Student: The target is the transcription regulator TrmB N-terminal domain-containing protein from a Candidatus Bathyarchaeota archaeon.

Target sequence: MSLERIVKAIMSMNLSENDAQVYIFLALNGPHRAREISRRMDLYKGQLYRSLRNLRDKDIALATDHSPAVFSVIPFEKVLDMLVEIRKEQESAIRDAKEELLSSWQKVIKRNSKNN

Starting minibinder: SLARRIIRKLRRIERELEDILDAFEEMVEEEEELDEEEEDELDEFYEEKVRPLTSAIKRIRRYARLL

Computed backbone of the complex, before any changes:
């Protein structure tokens, strides 16, 4: 089902299922204050605060400066762009380390040989 | 060196701030029945006093990388 794939994509960013559900709620329903989110999603406040913190740490969720704060999320297309960038950074890190890792591996192989 | 000692202290402070955030969120997760006024007060307290600790954590991480 397409919703299940969307949740899994969001969770692959080191986010929980609850974090993904809070994202989806705000993406579908627009900006809300915390009380509205917790009541409509039937979430305990601690769960909501933790999810909003996780989403804000990744720049996926935003809050207004006024009181009460109103929370919103970036479009899903931008979330997918972030995921693509994460994968590119992982690929680049492996490439940058490849020669060094292979050199270290050759030392492991040499230590296990009998040529003394 | 002085720089390494400062970095270690900053990382300890960072961990302590994260622990405070986690503890607060765990405490309020156990709260079951709040009326609207109490809920609004909690939400406001979190945003004004608790969540800004996250900004301090991010600044500590940024400064530790520069040192």

Tutor: All structures and binding outcomes here are model predictions, and experiments might show something different.

Student: The first trial makes Y46I and R51D. Binder Tyr46 rests on target Tyr49, and binder Arg51 lies against target Arg56 despite their shared positive charge. Does the binder attach better afterwards?

Tutor: No, it is predicted to attach less well, so the start remains the running best. The variant has no reliable pose from which to read contacts. Aspartate might seem a better neighbour for an arginine, but any benefit could be outweighed by losing the aromatic ring. The two effects cannot be separated.

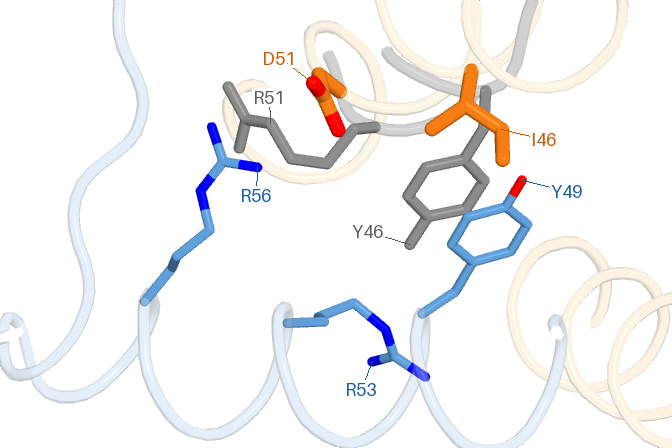
R51D and Y46I are laid onto the earlier design's pose, with old side chains gray, new ones orange, and target Tyr49, Arg53 and Arg56 blue. Each close-up shows one of several predicted models, with close polar atoms joined by dashes; the discussion ignores those that don't recur across predictions.

Student: Next come F24L and E39Y. Binder Phe24 touches target Tyr49. Binder Glu39 lies against target Arg35 and Lys45, hydrogen-bonds to Ser38, and forms salt bridges with Arg39 and Lys45. Is this variant an improvement?

Tutor: No, it is a large predicted regression, with no trustworthy placement. Tyrosine cannot replace glutamate's charge in that basic patch, which is a plausible cause, though losing the phenylalanine ring may contribute.

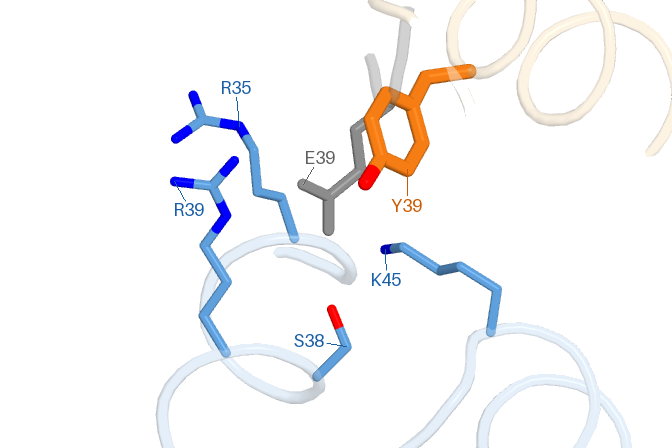
E39Y is overlaid on the earlier design's pose beside target Arg35, Ser38, Arg39 and Lys45.

Student: L42I and Y46G change binder Leu42, which touches target Lys45 and Tyr49, and binder Tyr46, which also meets that tyrosine. Which binds more strongly, the variant or the running best?

Tutor: The running best, according to the model. The new contacts are uncertain, but glycine removes a whole packing side chain, and both replacements are less suited to a helix, so the binder's second helix may suffer too.

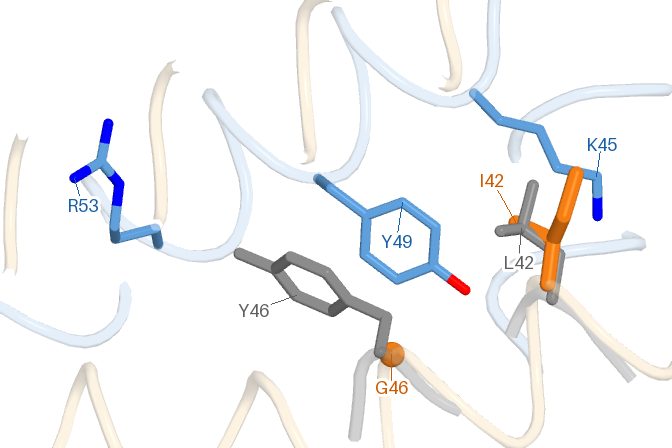
L42I and Y46G appear with target Lys45, Tyr49 and Arg53.

Student: Binder Glu36 forms salt bridges with target Arg35 and Arg39, while binder Glu44 only grazes target Ser67. Do E36L and E44N together gain affinity?

Tutor: No, predicted affinity falls sharply, and no dependable pose emerges. Leucine offers the two arginines no countercharge. That seems a likelier cause than the change at the peripheral position 44, but neither substitution is tested alone.

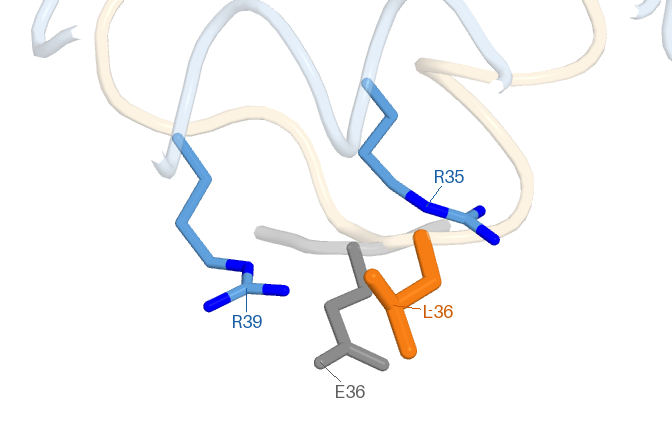
E36L is shown beside target Arg35 and Arg39.

Student: In the binder's first helix, Leu17 has no steady target contact, whereas Glu25 lies on target Tyr49 and Arg50 and pairs its charge with Arg50 and Arg53. Do L17M and E25D favour or disfavour complex formation?

Tutor: They disfavour it in the prediction, leaving the binding geometry unresolved. Aspartate keeps the charge but is one carbon shorter, so it may struggle both to pack and to reach the two arginines. An effect of the methionine remains possible.

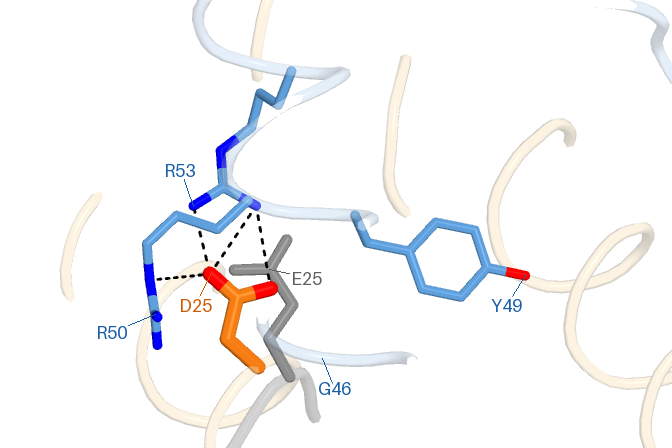
E25D is shown with target Gly46, Tyr49, Arg50 and Arg53.

Student: E36Y and E44R return to the binder glutamates that pair with target Arg35 and Arg39 and brush Ser67, respectively. Does this binder attach better?

Tutor: No, it is expected to attach less well, and it cannot be placed with confidence. Removing two acids and adding an arginine probably weakens attraction to this positively charged surface.

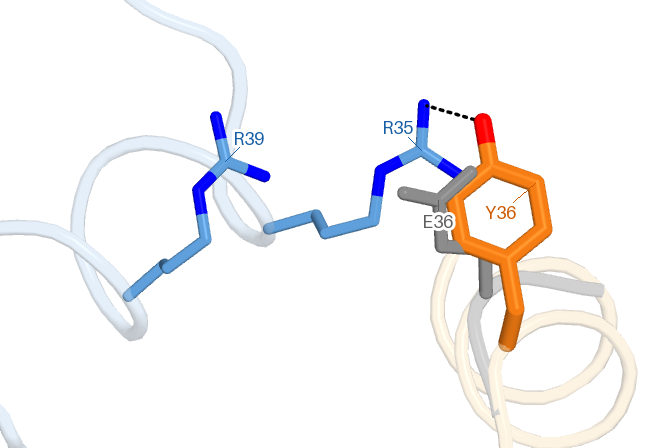
E36Y appears next to target Arg35 and Arg39.

Student: Now take E26D, D43Y and E47L. Binder Glu26 skims target Arg50. Binder Asp43 touches target Ala34, pairs with Lys45, and hydrogen-bonds to Tyr49 and the Arg35 backbone. Binder Glu47 pairs with target Arg56 and rests on Ala69 and Phe71. Does binding improve?

Tutor: No, the model indicates a regression and gives no firm pose. A bulky tyrosine is unlikely to reproduce aspartate's compact polar network, and leucine cannot form a salt bridge. Either loss could matter.

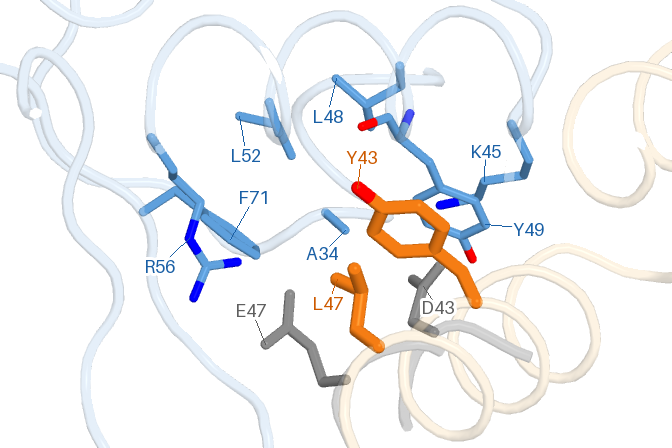
D43Y and E47L are laid onto the earlier design's pose near target Ala34, Lys45, Tyr49, Arg56 and Phe71.

Student: L21D and E47D alter binder Leu21, which leans on target Arg53, and binder Glu47, the partner of target Arg56. How does the variant rank against the running best?

Tutor: The running best is predicted to bind more strongly. The variant's contacts are unclear, but extra negative charge is evidently not enough. The short aspartates may sacrifice packing at position 21 and reach at 47, and they support helices less well.

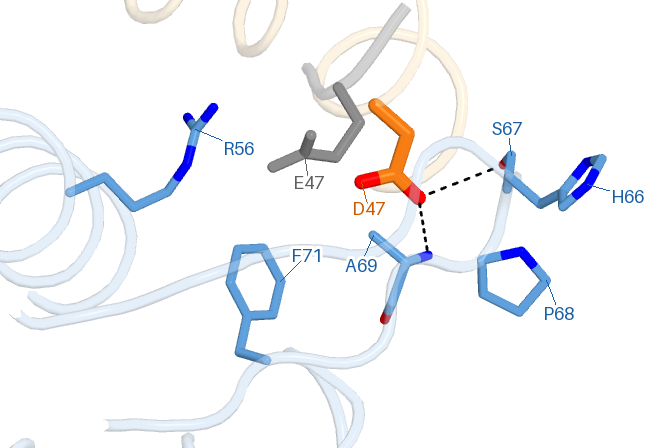
E47D is shown with target residues including Arg56, Ala69 and Phe71.

Student: What about E25N, E26D and D43N? Binder Glu25 pairs with target Arg50 and Arg53, binder Glu26 grazes that Arg50, and binder Asp43 holds the network around target Lys45. Is affinity gained?

Tutor: No, computed affinity drops greatly, without a convincing pose. Asparagine can hydrogen-bond but has no charge, so losing salt bridges from both helices at once is a reasonable explanation.

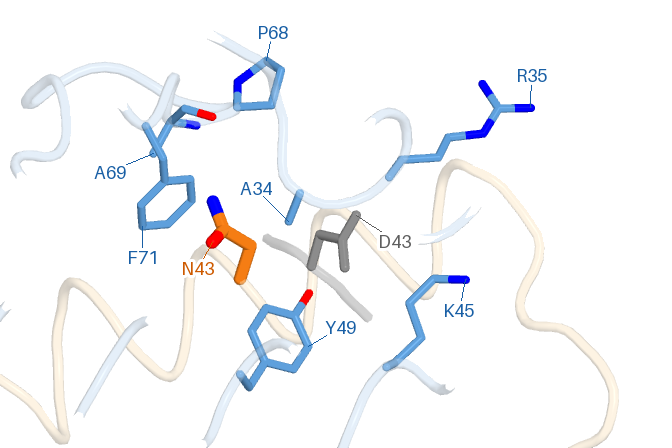
D43N is shown with target residues including Ala34, Arg35, Lys45 and Tyr49.

Student: E25L, E47Y and K58R replace the binder glutamates that pair with target Arg50, Arg53 and Arg56, plus binder Lys58, which touches target Asp57. Is complex formation favoured?

Tutor: It is disfavoured in the model, and the arrangement is uncertain. K58R preserves charge, so suspicion falls mainly on the two lost acids, although this trial isolates neither.

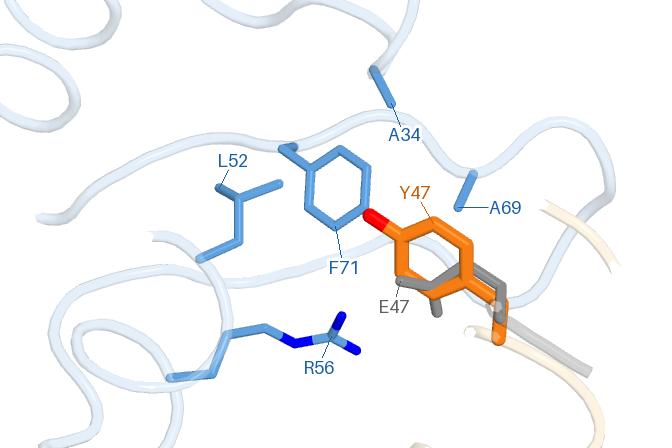
E47Y is overlaid on the earlier design's pose near target Leu52, Arg56, Ala69 and Phe71.

Student: Binder Glu29 touches target Tyr44 and Gln47 and pairs with Arg50. Asp35, in the binder's loop, just brushes target Arg39. After E29D and D35S, does the binder attach better?

Tutor: No, predicted attachment is about as before, so neither substitution is kept. Binder Asp29 meets target Tyr44 and Gly46 and hydrogen-bonds to the backbone of Lys45, Gly46 and Gln47, while binder Ser35 has no steady contact. Target Arg50 now pairs with binder Asp22, and some packing shifts elsewhere. Gains and losses may simply cancel.

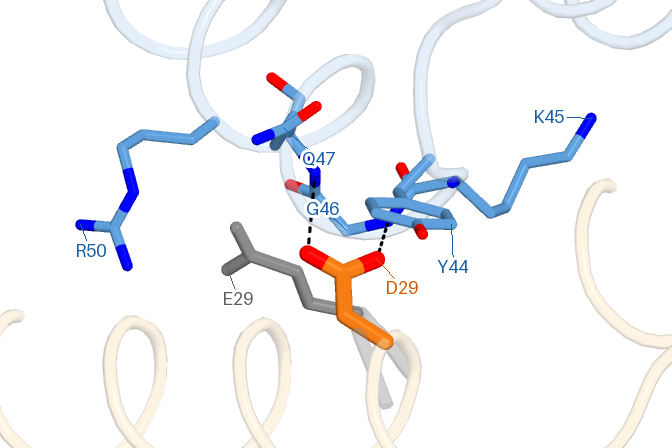
E29D appears with target Tyr44, Lys45, Gly46, Gln47 and Arg50.

Student: E26Y and E29Y replace two binder glutamates near target Arg50, the first grazing it and the second forming a salt bridge. Is that an improvement?

Tutor: No, it is a predicted regression, with no well-defined pose. Two large rings may be hard to fit near the target backbone around Gly46, and they also remove negative charge.

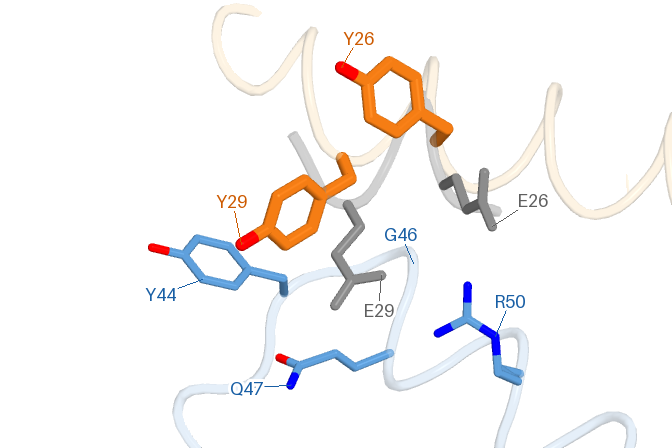
E29Y and E26Y are shown with target Tyr44, Gly46, Gln47 and Arg50.

Student: Binder Ala23 and Lys49 make no steady contact with the target. How does A23E with K49L rank against the running best?

Tutor: The variant appears stronger in the prediction and becomes the running best. Neither new residue engages the target. Elsewhere, binder Arg51 gains a hydrogen bond to the backbone of target Thr64, while some packing on target Tyr44, Lys45 and Phe71 is lost. These contacts do not clearly explain the gain; a more negative overall charge might help.

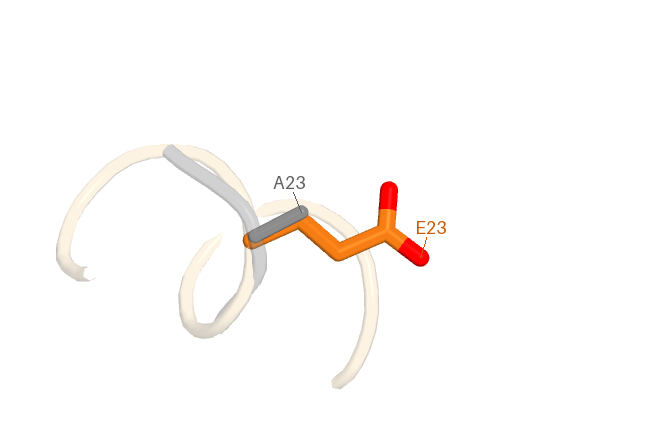
A23E is shown with no target residue close enough to be drawn.

Student: On that design, binder Glu18 scarcely reaches target Arg53, and binder Leu42 rests on target Tyr49. Are E18L and L42S a gain-of-affinity pair?

Tutor: No, they reduce modelled affinity and are dropped. Binder Leu18 remains marginal, and Ser42 only brushes target Tyr49. Binder Asp43 loses its contacts with target Ala34 and the Arg35 backbone, and binder Glu39 its hydrogen bond to target Ser38. The small serine may give that neighbourhood too little support.

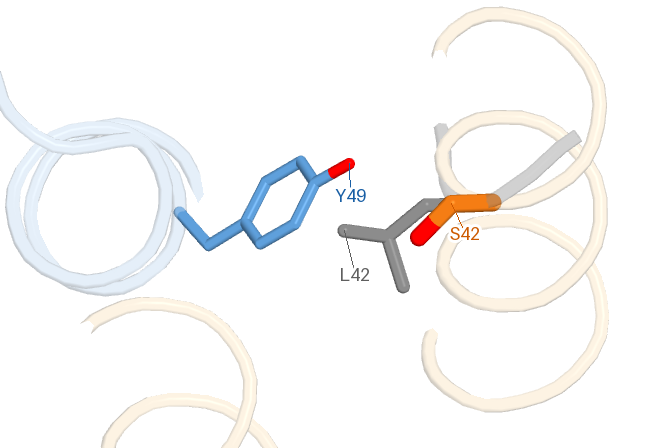
L42S is shown beside target Tyr49.

Student: In the running best, binder Glu29 touches target Gly46 and pairs with Arg50, while binder Glu36 pairs with target Arg39. Do E29N and E36D favour or disfavour the complex?

Tutor: They favour it in the model, and both carry forward. Binder Asn29 hydrogen-bonds to the backbone of target Gly46 and Gln47, and binder Asp36 pairs with both target Arg35 and Arg39, although binder Glu39 loses its bond to target Ser38. A short polar side chain plausibly suits the exposed backbone at the start of a target helix, but the added salt bridge could equally be responsible.

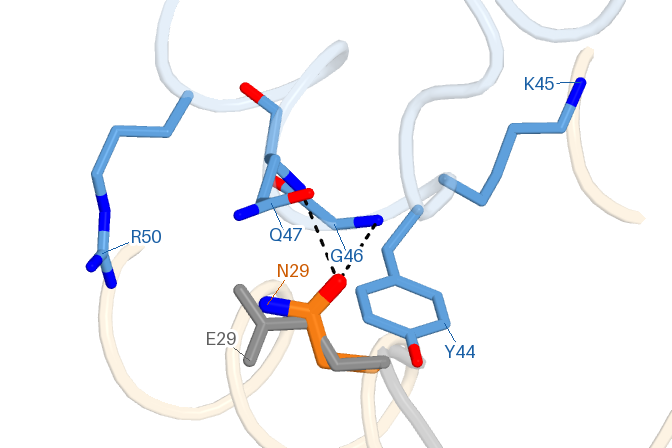
E29N appears with target Tyr44, Lys45, Gly46, Gln47 and Arg50.

Student: Consider E25M, D40W and Y46V. Binder Glu25 pairs with target Arg50 and Arg53, binder Asp40 with target Arg33 and Arg35, and binder Tyr46 lies on target Tyr49. Does the variant attach better?

Tutor: No, it is predicted to attach far less well, with no credible pose. Stripping acids from two arginine patches while shrinking an aromatic contact probably removes too much of the interface.

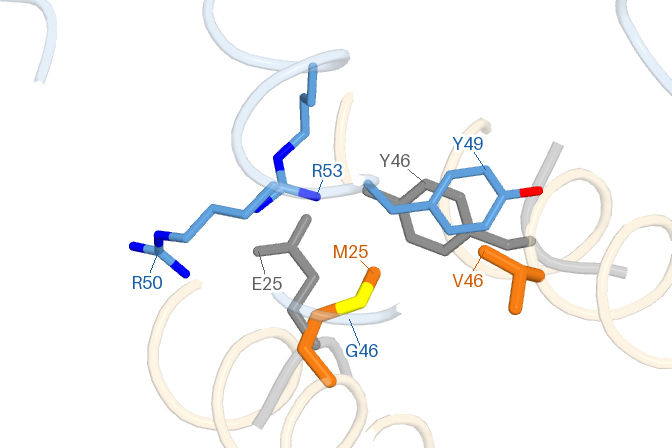
E25M and Y46V are shown with target Gly46, Tyr49, Arg50 and Arg53.

Student: M27I, E31I and S55A fall in the binder's first helix, loop and second helix, at residues lacking steady target contacts. Do they improve binding?

Tutor: Yes, the prediction is an improvement, and this becomes the running best. The new residues also stay clear of the target. Binder Thr54 now meets target Arg53, while binder Lys58 loses contact with target Arg56 and Asp57. The contacts offer no clear explanation, though alanine suits helices and the isoleucines might steady the fold.

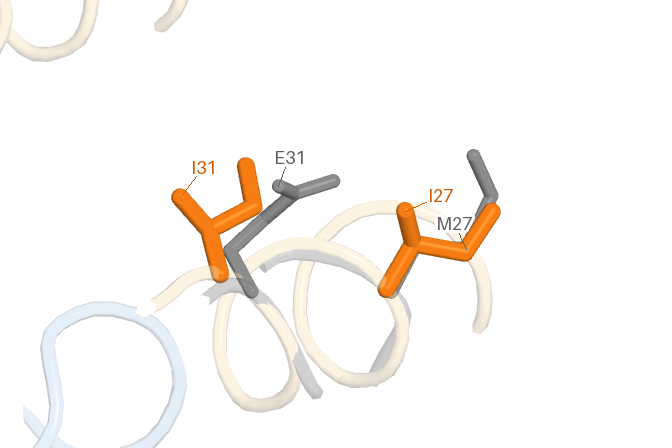
M27I and E31I are shown with no target residue near enough to draw.

Student: Binder Leu53 and Ala64, in the second helix, also lack steady target contacts. Which binds more strongly, the L53I and A64I variant or the running best?

Tutor: The variant looks stronger in the model, and both substitutions are kept. Neither isoleucine makes a lasting target contact, so the interface does not account for it. Better packing within the binder is one possibility.

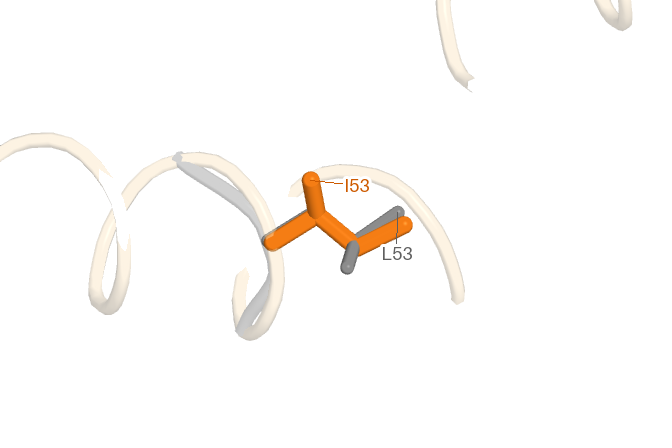
L53I is shown without target residues, none being close enough to draw.

Student: Which design is best overall?

Tutor: That one, which carries A23E, M27I, E29N, E31I, E36D, K49L, L53I, S55A and A64I. Its predicted binding is far better than the start's, and its interface is modelled with confidence.

Final sequence: SLARRIIRKLRRIERELEDILDEFEEIVNEIEELDDEEEDELDEFYEELVRPITAAIKRIRRYIRLL

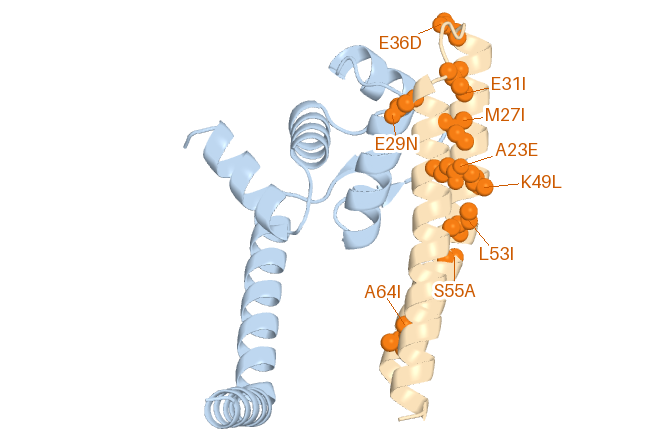
The whole final complex shows the target in pale blue and the binder in pale orange, with side chains that differ from the start as orange spheres.

Student: What does this target want from a binder?

Tutor: The predictions favour well-placed acids facing its basic surface. On the binder's first helix, Asp22 and Glu25 engage target Arg50 and Arg53. On the second, Asp36, Glu39, Asp40 and Asp43 serve target Arg33, Arg35, Arg39 and Lys45, while binder Glu47 reaches target Arg56. Binder Arg51 and Arg61 complement target Asp65 and Asp57.

They also favour nonpolar or aromatic packing, with binder Val28 and Tyr46 on target Tyr49, and binder Leu21 and Val50 on target Arg53. Binder position 29 suits a short polar side chain that bonds to the target backbone, and position 42 fares best as leucine. Positions away from the interface are worth varying too.

The predictions argue against replacing the central acids with neutral or bulky residues, shortening binder Glu25 or Glu47, or removing the ring of binder Tyr46. Because every trial combines substitutions, each single-position preference remains an inference.